# Tuning a nanobody against a bacterial flavin reductase-like protein

The starting design was a nanobody that sat against its target, a bacterial flavin reductase-like domain-containing protein, mainly through its CDR2 and CDR3 loops.

Target sequence: MKEIQVKDLQLNPMTLISDGWMLITAGNEQNGFNTMTASWGHLGAIWGTNKGLPTATVYIRPQRYTKEFVDREEEFTLSFFSNDYKRQLAYLGTHSGRDEDKVAKMGLTPEFVDNTTYFKEADLVLVCRKIYKAPLVEEGFLDKKLITENYPEKDFHTMYIGEITRVLTR

Starting nanobody: ELQLVESGGGLVQAGGSLTVSCAASGRTISSFHMGWSRQAPGKERELVAVIFTNGIILYADTVKGRFTISRDNAKNTLYLQMNSLKPEDTAMYYCAAYNDFSPDSDYWGQGTQVTVSG

The predicted pose of the binder on its target:
Amino acid sequence: MKEIQVKDLQLNPMTLISDGWMLITAGNEQNGFNTMTASWGHLGAIWGTNKGLPTATVYIRPQRYTKEFVDREEEFTLSFFSNDYKRQLAYLGTHSGRDEDKVAKMGLTPEFVDNTTYFKEADLVLVCRKIYKAPLVEEGFLDKKLITENYPEKDFHTMYIGEITRVLTR
Amino acid sequence: ELQLVESGGGLVQAGGSLTVSCAASGRTISSFHMGWSRQAPGKERELVAVIFTNGIILYADTVKGRFTISRDNAKNTLYLQMNSLKPEDTAMYYCAAYNDFSPDSDYWGQGTQVTVSG
Repeated sequence: MKEIQVKDLQLNPMTLISDGWMLITAGNEQNGFNTMTASWGHLGAIWGTNKGLPTATVYIRPQRYTKEFVDREEEFTLSFFSNDYKRQLAYLGTHSGRDEDKVAKMGLTPEFVDNTTYFKEADLVLVCRKIYKAPLVEEGFLDKKLITENYPEKDFHTMYIGEITRVLTR
Repeated sequence: ELQLVESGGGLVQAGGSLTVSCAASGRTISSFHMGWSRQAPGKERELVAVIFTNGIILYADTVKGRFTISRDNAKNTLYLQMNSLKPEDTAMYYCAAYNDFSPDSDYWGQGTQVTVSG
């Protein structure tokens, strides 16, 4: 994979994330890593002194094994794949790394960058520095149907915002 | 609001077959990853099968080759065909719809009991 600047990125985040899916990965070779498939998130810009920082937002439920890794580490990655990997992503989204070496089972090759992990088979990798974390809270839902529709067990996602510090593409 | 109602559970002898159904209303199931989970007394809930919006299907290893998940979008109904049933398949079977990749779904039915004797 080669590194490009964020300004050279051309994509539609709505279809890239919601239809294409992504792996959220945290951890490194020394401390171990874990990953999960996600289809909710944002790419955009917020904060900064002159222009908004390029950022990615991810959402993780409290019971996900990967949340332990994202909470522990200063960085995480988002890995995006061609449709040829949809079966692997489906598996990684519904099986826990607590129970098995699911990455090896799916035949994905971990690669290490900075203090985090991505996958060789990815078409696009965003390396993110975690800069903000907050749980979604009940009083923040102005449309209360979102709570009943998405959180009947009150397992609200934690929102993580990371500055995109590196972009790797094929 | 999506509502899910399971049916078709019952008592069946080991080696037998049974189909459970999940009728959905309020929203179309084609927009969700749909699945079946089961819970036996004193055990944690276990994911049995998932059919994704893109048509990919995953099964738990304990049921692979014996169970078949399917959906009929025109009837807004999810099915689980269970063949070669074993006493360890005895559980409450729940239909689920996932807004996110999660074994703990956002929508659950009330469940249908499947009991395998012998």

All structures and binding effects here are a prediction model's plausible guesses, not measurements. Residues are numbered sequentially along each chain, without an antibody numbering scheme.

In CDR2, F52, I56 and L58 lay along a helical stretch of the target from K86 to T94. In CDR3, F101 nestled into a pocket beside target W21, while N99 and Y107 reached target E149. Binder D106 and D61 formed salt bridges with target R61 and K105, respectively. Each design below was made from the current lead, the best design up to that point.

## 1. F101Y

This edit added a hydroxyl to binder F101, whose ring was surrounded by target W21, T37, A38, S39 and G93. Predicted affinity was far lower, and the nanobody could no longer be placed reliably. The pocket may be poorly suited to an extra polar atom.

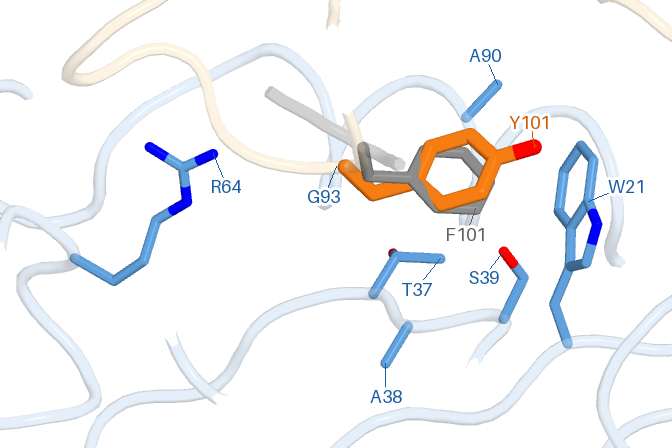
F101Y near target W21, S39 and G93, with the old side chain gray, the new one orange and target residues blue. These views use one predicted model apiece and draw its polar contacts as dashes; a bond that most other predictions lack is treated as absent in the text.

## 2. F101T

The same pocket-filling ring gave way to a small, branched threonine. This design was predicted to bind far worse, with no dependable pose. Threonine probably cannot span the surface that phenylalanine covered.

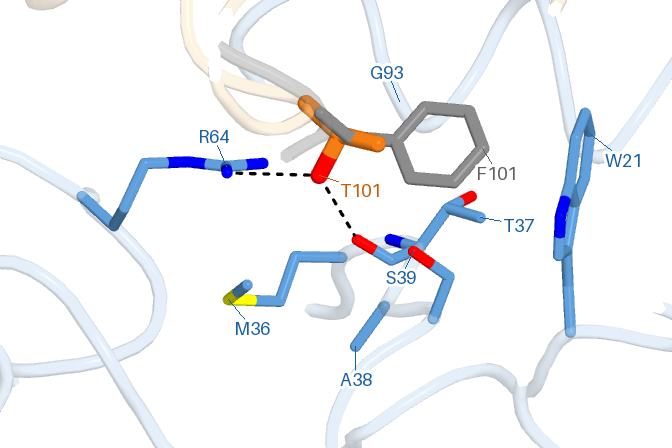
F101T among target W21, M36, T37 and S39.

## 3. F52E/N54V

In CDR2, F52 rested against target W21, A90 and T94, while N54 grazed target W21 and K86. With glutamate and valine in their places, predicted affinity was far lower and the binding position uncertain. Putting a charge on a largely nonpolar patch is a plausible cause, though neither edit was tested alone.

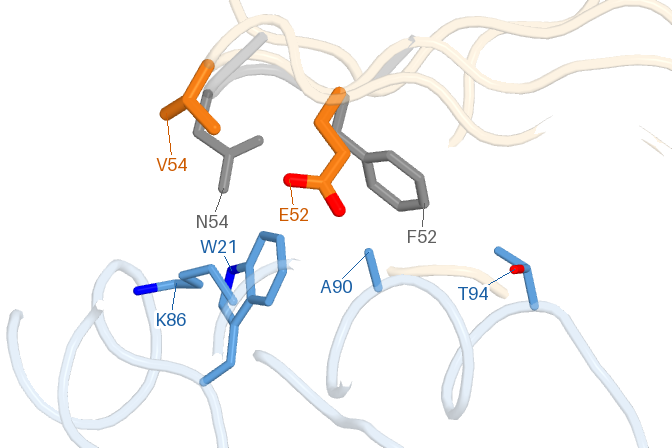
F52E/N54V laid onto the earlier pose, with target W21, K86, A90 and T94.

## 4. I56Q/I57Q

Glutamines replaced binder I56, which leaned on target K86 and R87, and binder I57, whose backbone hydrogen-bonded to that arginine. The pair was predicted to bind worse. Q56 only brushed target D19 and K86, and Q57 made no lasting contact. New CDR3 contacts apparently did not make up for a looser CDR2.

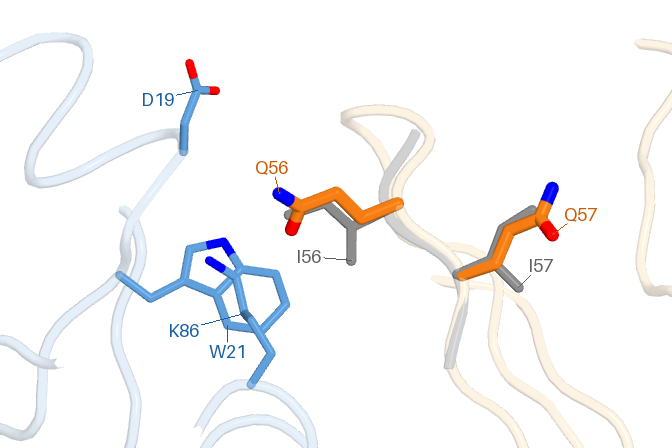
I56Q/I57Q near target D19, W21 and K86, with the old binder laid onto the new pose.

## 5. N99G/F101L

Binder N99, which touched target W40 and hydrogen-bonded to target E149 and N150, became glycine, while F101 in the pocket became leucine. Predicted affinity fell steeply, and no convincing pose emerged. The lost ring, the lost hydrogen bonds or a floppier loop could each be responsible.

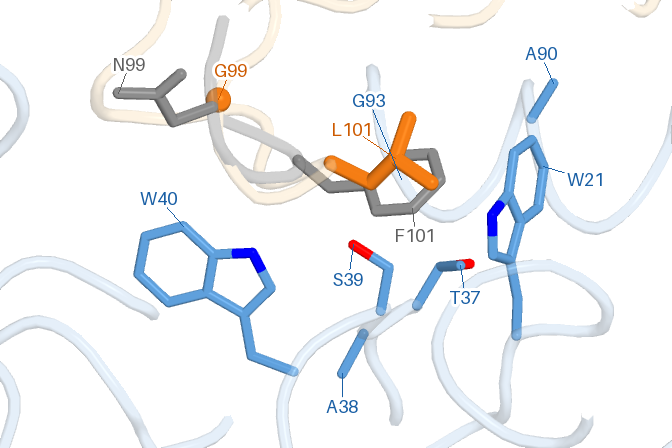
N99G/F101L with target W21, S39, W40 and G93.

## 6. I56E

Here an acid replaced binder I56, next to the positively charged target K86 and R87. Predicted affinity was lower. E56 did form a salt bridge with target K86, but the pose shifted and binder F52 lost target T94. As with glutamine, a polar side chain seemed a poor substitute for nonpolar packing.

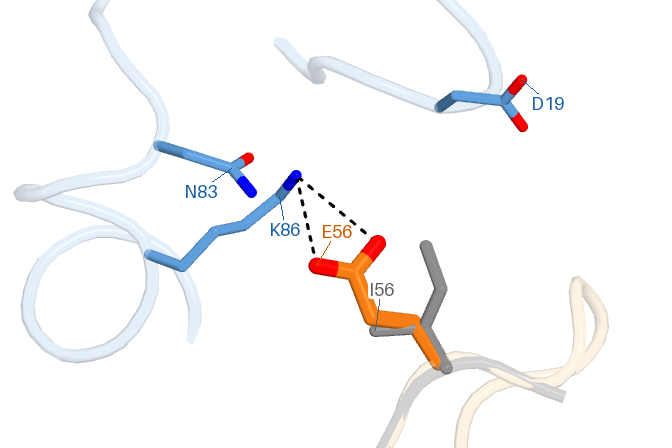
I56E near target D19, N83 and K86, with the old binder laid onto the new pose.

## 7. D100W/Y107H

Both edits fell in CDR3, where D100 lay against target W40 and hydrogen-bonded to target H157, and Y107 bonded to the backbone of target E149. The design was predicted to bind far worse and had no trustworthy placement. Tryptophan may be too bulky for the aspartate's site, but its effect cannot be separated from that of Y107H.

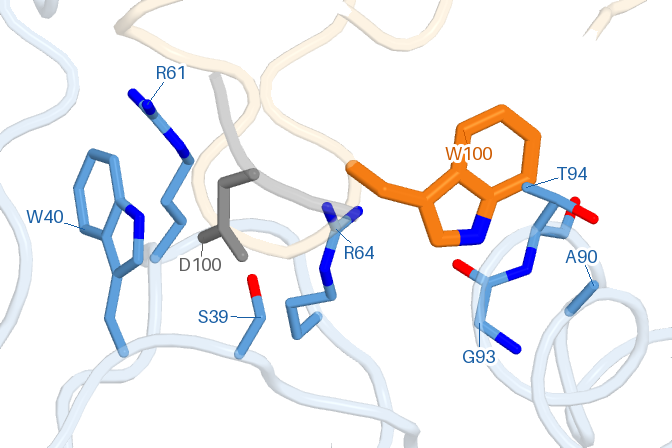
D100W laid onto the earlier pose, with target W40, R61 and R64.

## 8. D106I

Isoleucine replaced binder D106, removing the charge that paired with target R61. Predicted affinity was higher, and this design took over from the start as the current lead. I106 settled against target R61 and P152, and binder Y107 gained a hydrogen bond to the backbone of target T148. Nonpolar contact here was probably worth more than the salt bridge.

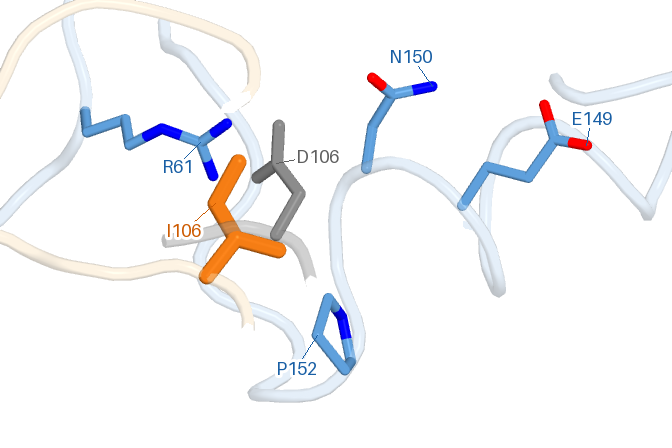
D106I beside target R61, N150 and P152.

## 9. I56F/S105P

Binder I56, now resting only on target K86, became phenylalanine, and binder S105, which had no stable partner, became proline. The result was predicted to bind better, so both edits were carried forward. F56 spread across target K86, R87 and A90, while P105 still had no regular contact. Broader packing, a stiffer CDR3 or both could explain the gain.

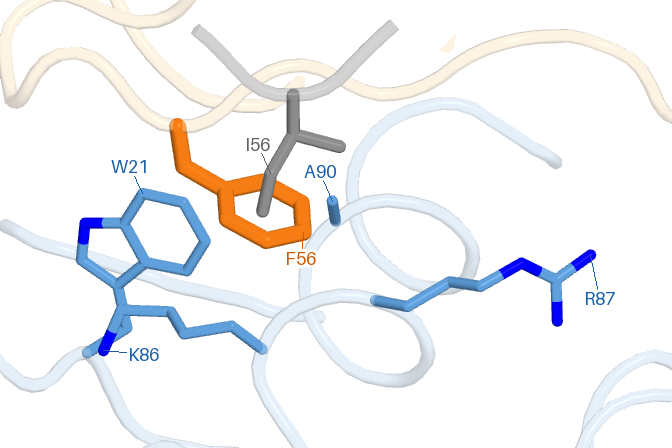
I56F with target W21, K86, R87 and A90.

## 10. R27Y

In the current lead, CDR1 residue R27 lay along target E149 and hydrogen-bonded to its backbone. Tyrosine left predicted affinity about the same and was not kept. Y27 retained the packing without the bond, a loss perhaps offset by contacts gained at binder N99 and Y107.

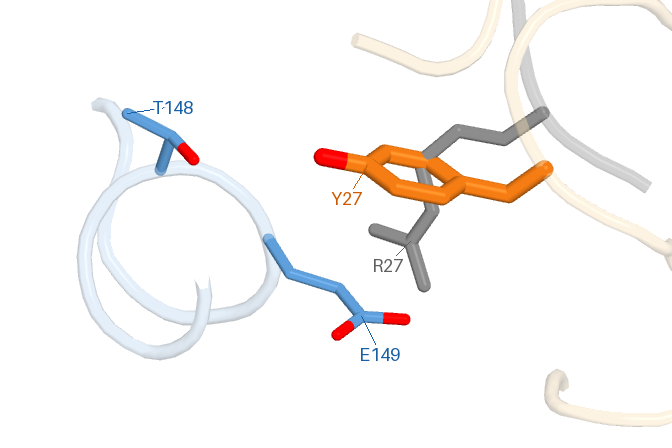
R27Y beside target T148 and E149.

## 11. N99L

Binder N99, by now hydrogen-bonded to target R61 and N150, was exchanged for the similarly sized but nonpolar leucine. Predicted affinity rose, making this the current lead. L99 pressed against target N150 and P152, and binder I106 picked up target E153. As with D106I, the area around this proline appeared to reward hydrophobic contact.

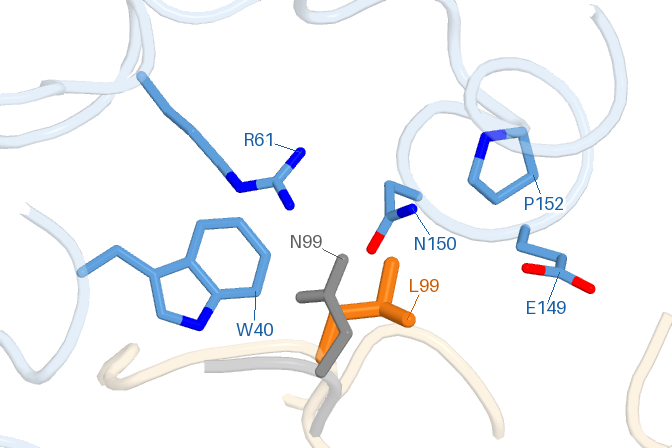
N99L among target W40, R61, N150 and P152.

## 12. F56Y/F101Y

Two binder rings each gained a hydroxyl: F56, which now touched target W21, K86, R87 and A90, and F101 in the pocket. The design was predicted to bind far worse. Both tyrosines made new hydrogen bonds, Y56 to the backbone of target R87 and Y101 to target W21, but binder D100 and S102 lost their polar links to target R64. Given design 1, F101Y is the likelier cause.

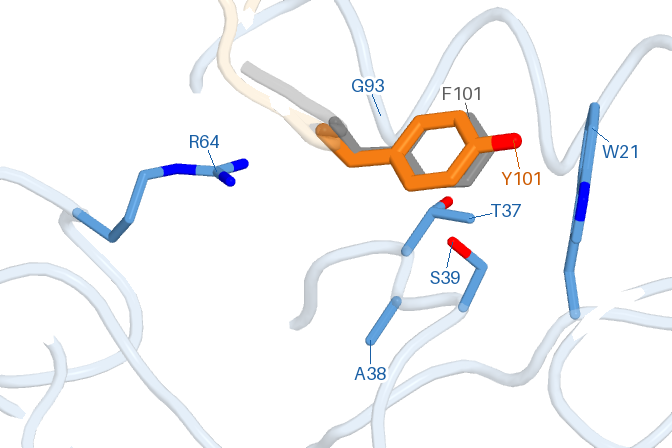
F101Y with target W21, S39, R64 and G93.

## 13. Y107F

This edit removed the hydroxyl from binder Y107, which by this stage only skimmed target P152. Predicted affinity was essentially unchanged, and the current lead stayed. F107 made the same glancing contact, suggesting that the hydroxyl contributed little.

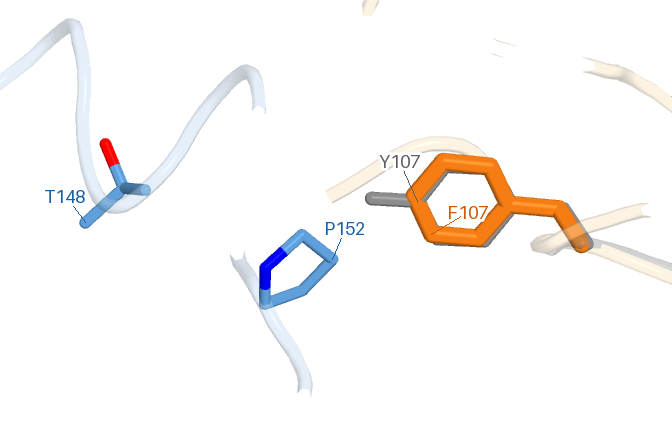
Y107F near target T148 and P152.

## 14. Y107D

The same tyrosine at the edge of target P152 became a short, charged aspartate. Predicted affinity was lower. D107 found no consistent partner, and other contacts slipped, including binder L99 with target P152 and binder F56 with target W21. A ring here may support the loop's shape, or a negative charge may be unwelcome near the target's acidic residues.

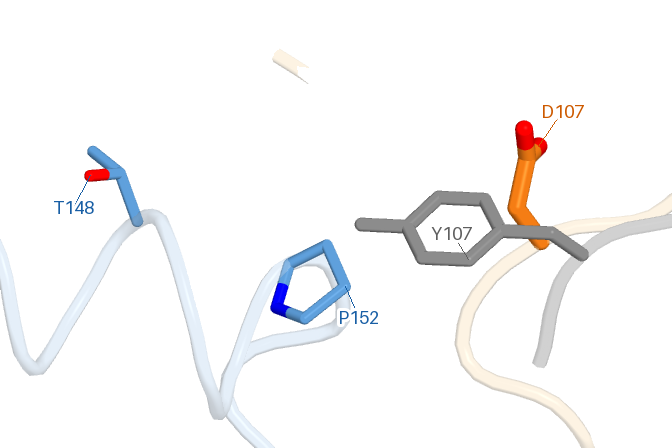
Y107D near target T148 and P152.

## 15. L99H

Histidine replaced binder L99, which sat on target N150 and P152. This design was predicted to bind worse, even though H99 kept both contacts and added hydrogen bonds to the backbone of target E149 and N150. The contacts do not explain the drop, although the cost of stripping water from a polar ring might.

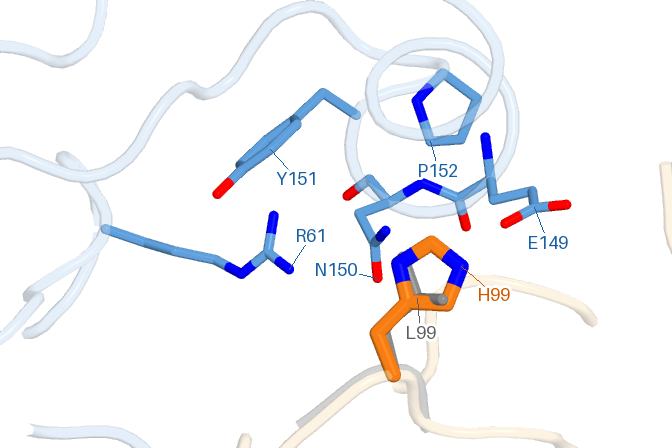
L99H with target R61, E149, N150 and P152.

## 16. L58F/F101Y

Binder L58, then touching only target A90, became phenylalanine, and the pocket residue F101 became tyrosine. Predicted affinity was far lower. F58 reached across target R87, A90 and Y91, but as in design 12, Y101 bonded to target W21 while binder D100 and S102 lost their polar links to target R64. F101Y probably masked whatever L58F did.

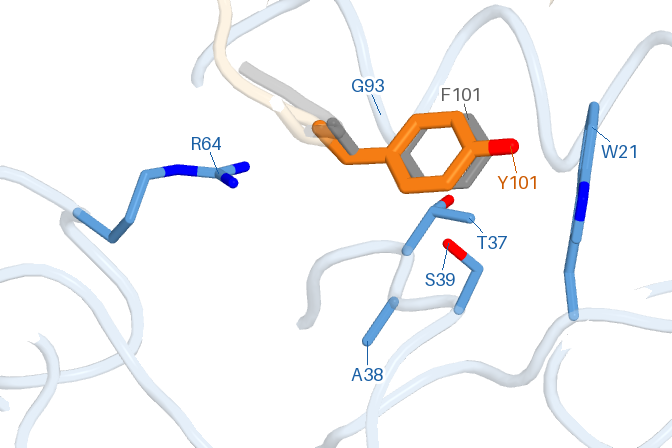
F101Y among target W21, T37, S39 and R64.

## 17. L58Y/Y98R

Tyrosine replaced binder L58 over target A90, and arginine replaced binder Y98, which was in faint contact with target T94. The pair was predicted to bind better and became the current lead. Y58 covered target R87, A90 and Y91, and R98 lay against target T94. Target R87 also gained a hydrogen bond with the backbone of binder Y59 and a salt bridge with binder D61. Fuller coverage of the helical stretch likely helped, though neither edit can be credited alone.

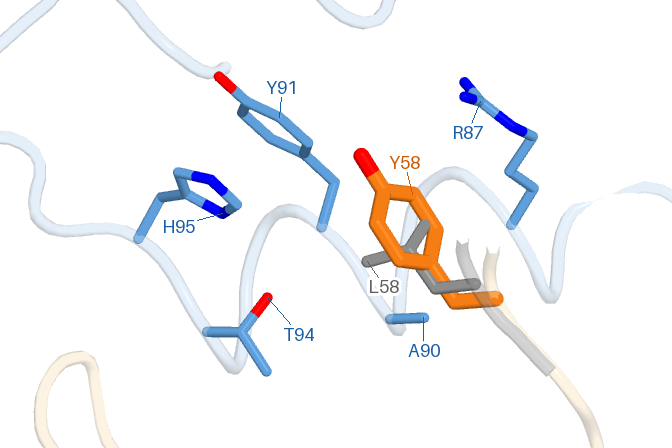
L58Y with target R87, A90, Y91 and T94.

## The final design

Design 17 was the best of the series. It carried I56F/L58Y/Y98R/N99L/S105P/D106I, with a confidently modelled interface and far higher predicted affinity than the start.

Final nanobody: ELQLVESGGGLVQAGGSLTVSCAASGRTISSFHMGWSRQAPGKERELVAVIFTNGFIYYADTVKGRFTISRDNAKNTLYLQMNSLKPEDTAMYYCAARLDFSPDPIYWGQGTQVTVSG

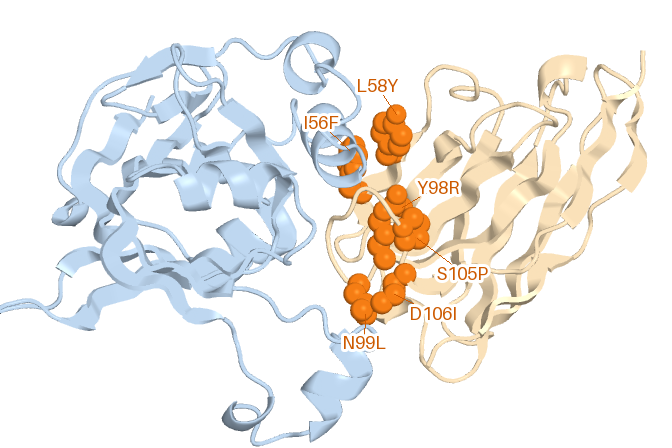
The final complex, with the target pale blue, the binder pale orange and side chains that differ from the start as orange spheres.

## What this target wants from a binder

Above all, the predictions favor phenylalanine at binder position 101, in the pocket formed by target W21, T37, A38, S39 and G93. Every design that changed it was predicted to bind far worse, even with tyrosine. Next door, binder D100 ended up paired with target R61 and R64, so a small acid looks worth keeping.

Along the target's helical stretch from K86 to T94, the predictions favor aromatic side chains at binder positions 52, 56 and 58, with R98 alongside, although that evidence came mostly from paired edits. They argue against glutamate at 52 or 56 and against glutamines at 56 and 57.

Around target P152, they favor aliphatic side chains, leucine at binder position 99 and isoleucine at 106, with an aromatic ring rather than an acid at 107. Avoid giving up nonpolar side chains just to add a hydrogen bond or salt bridge: binder E56, H99 and Y101 each made one, and each came with lower predicted affinity.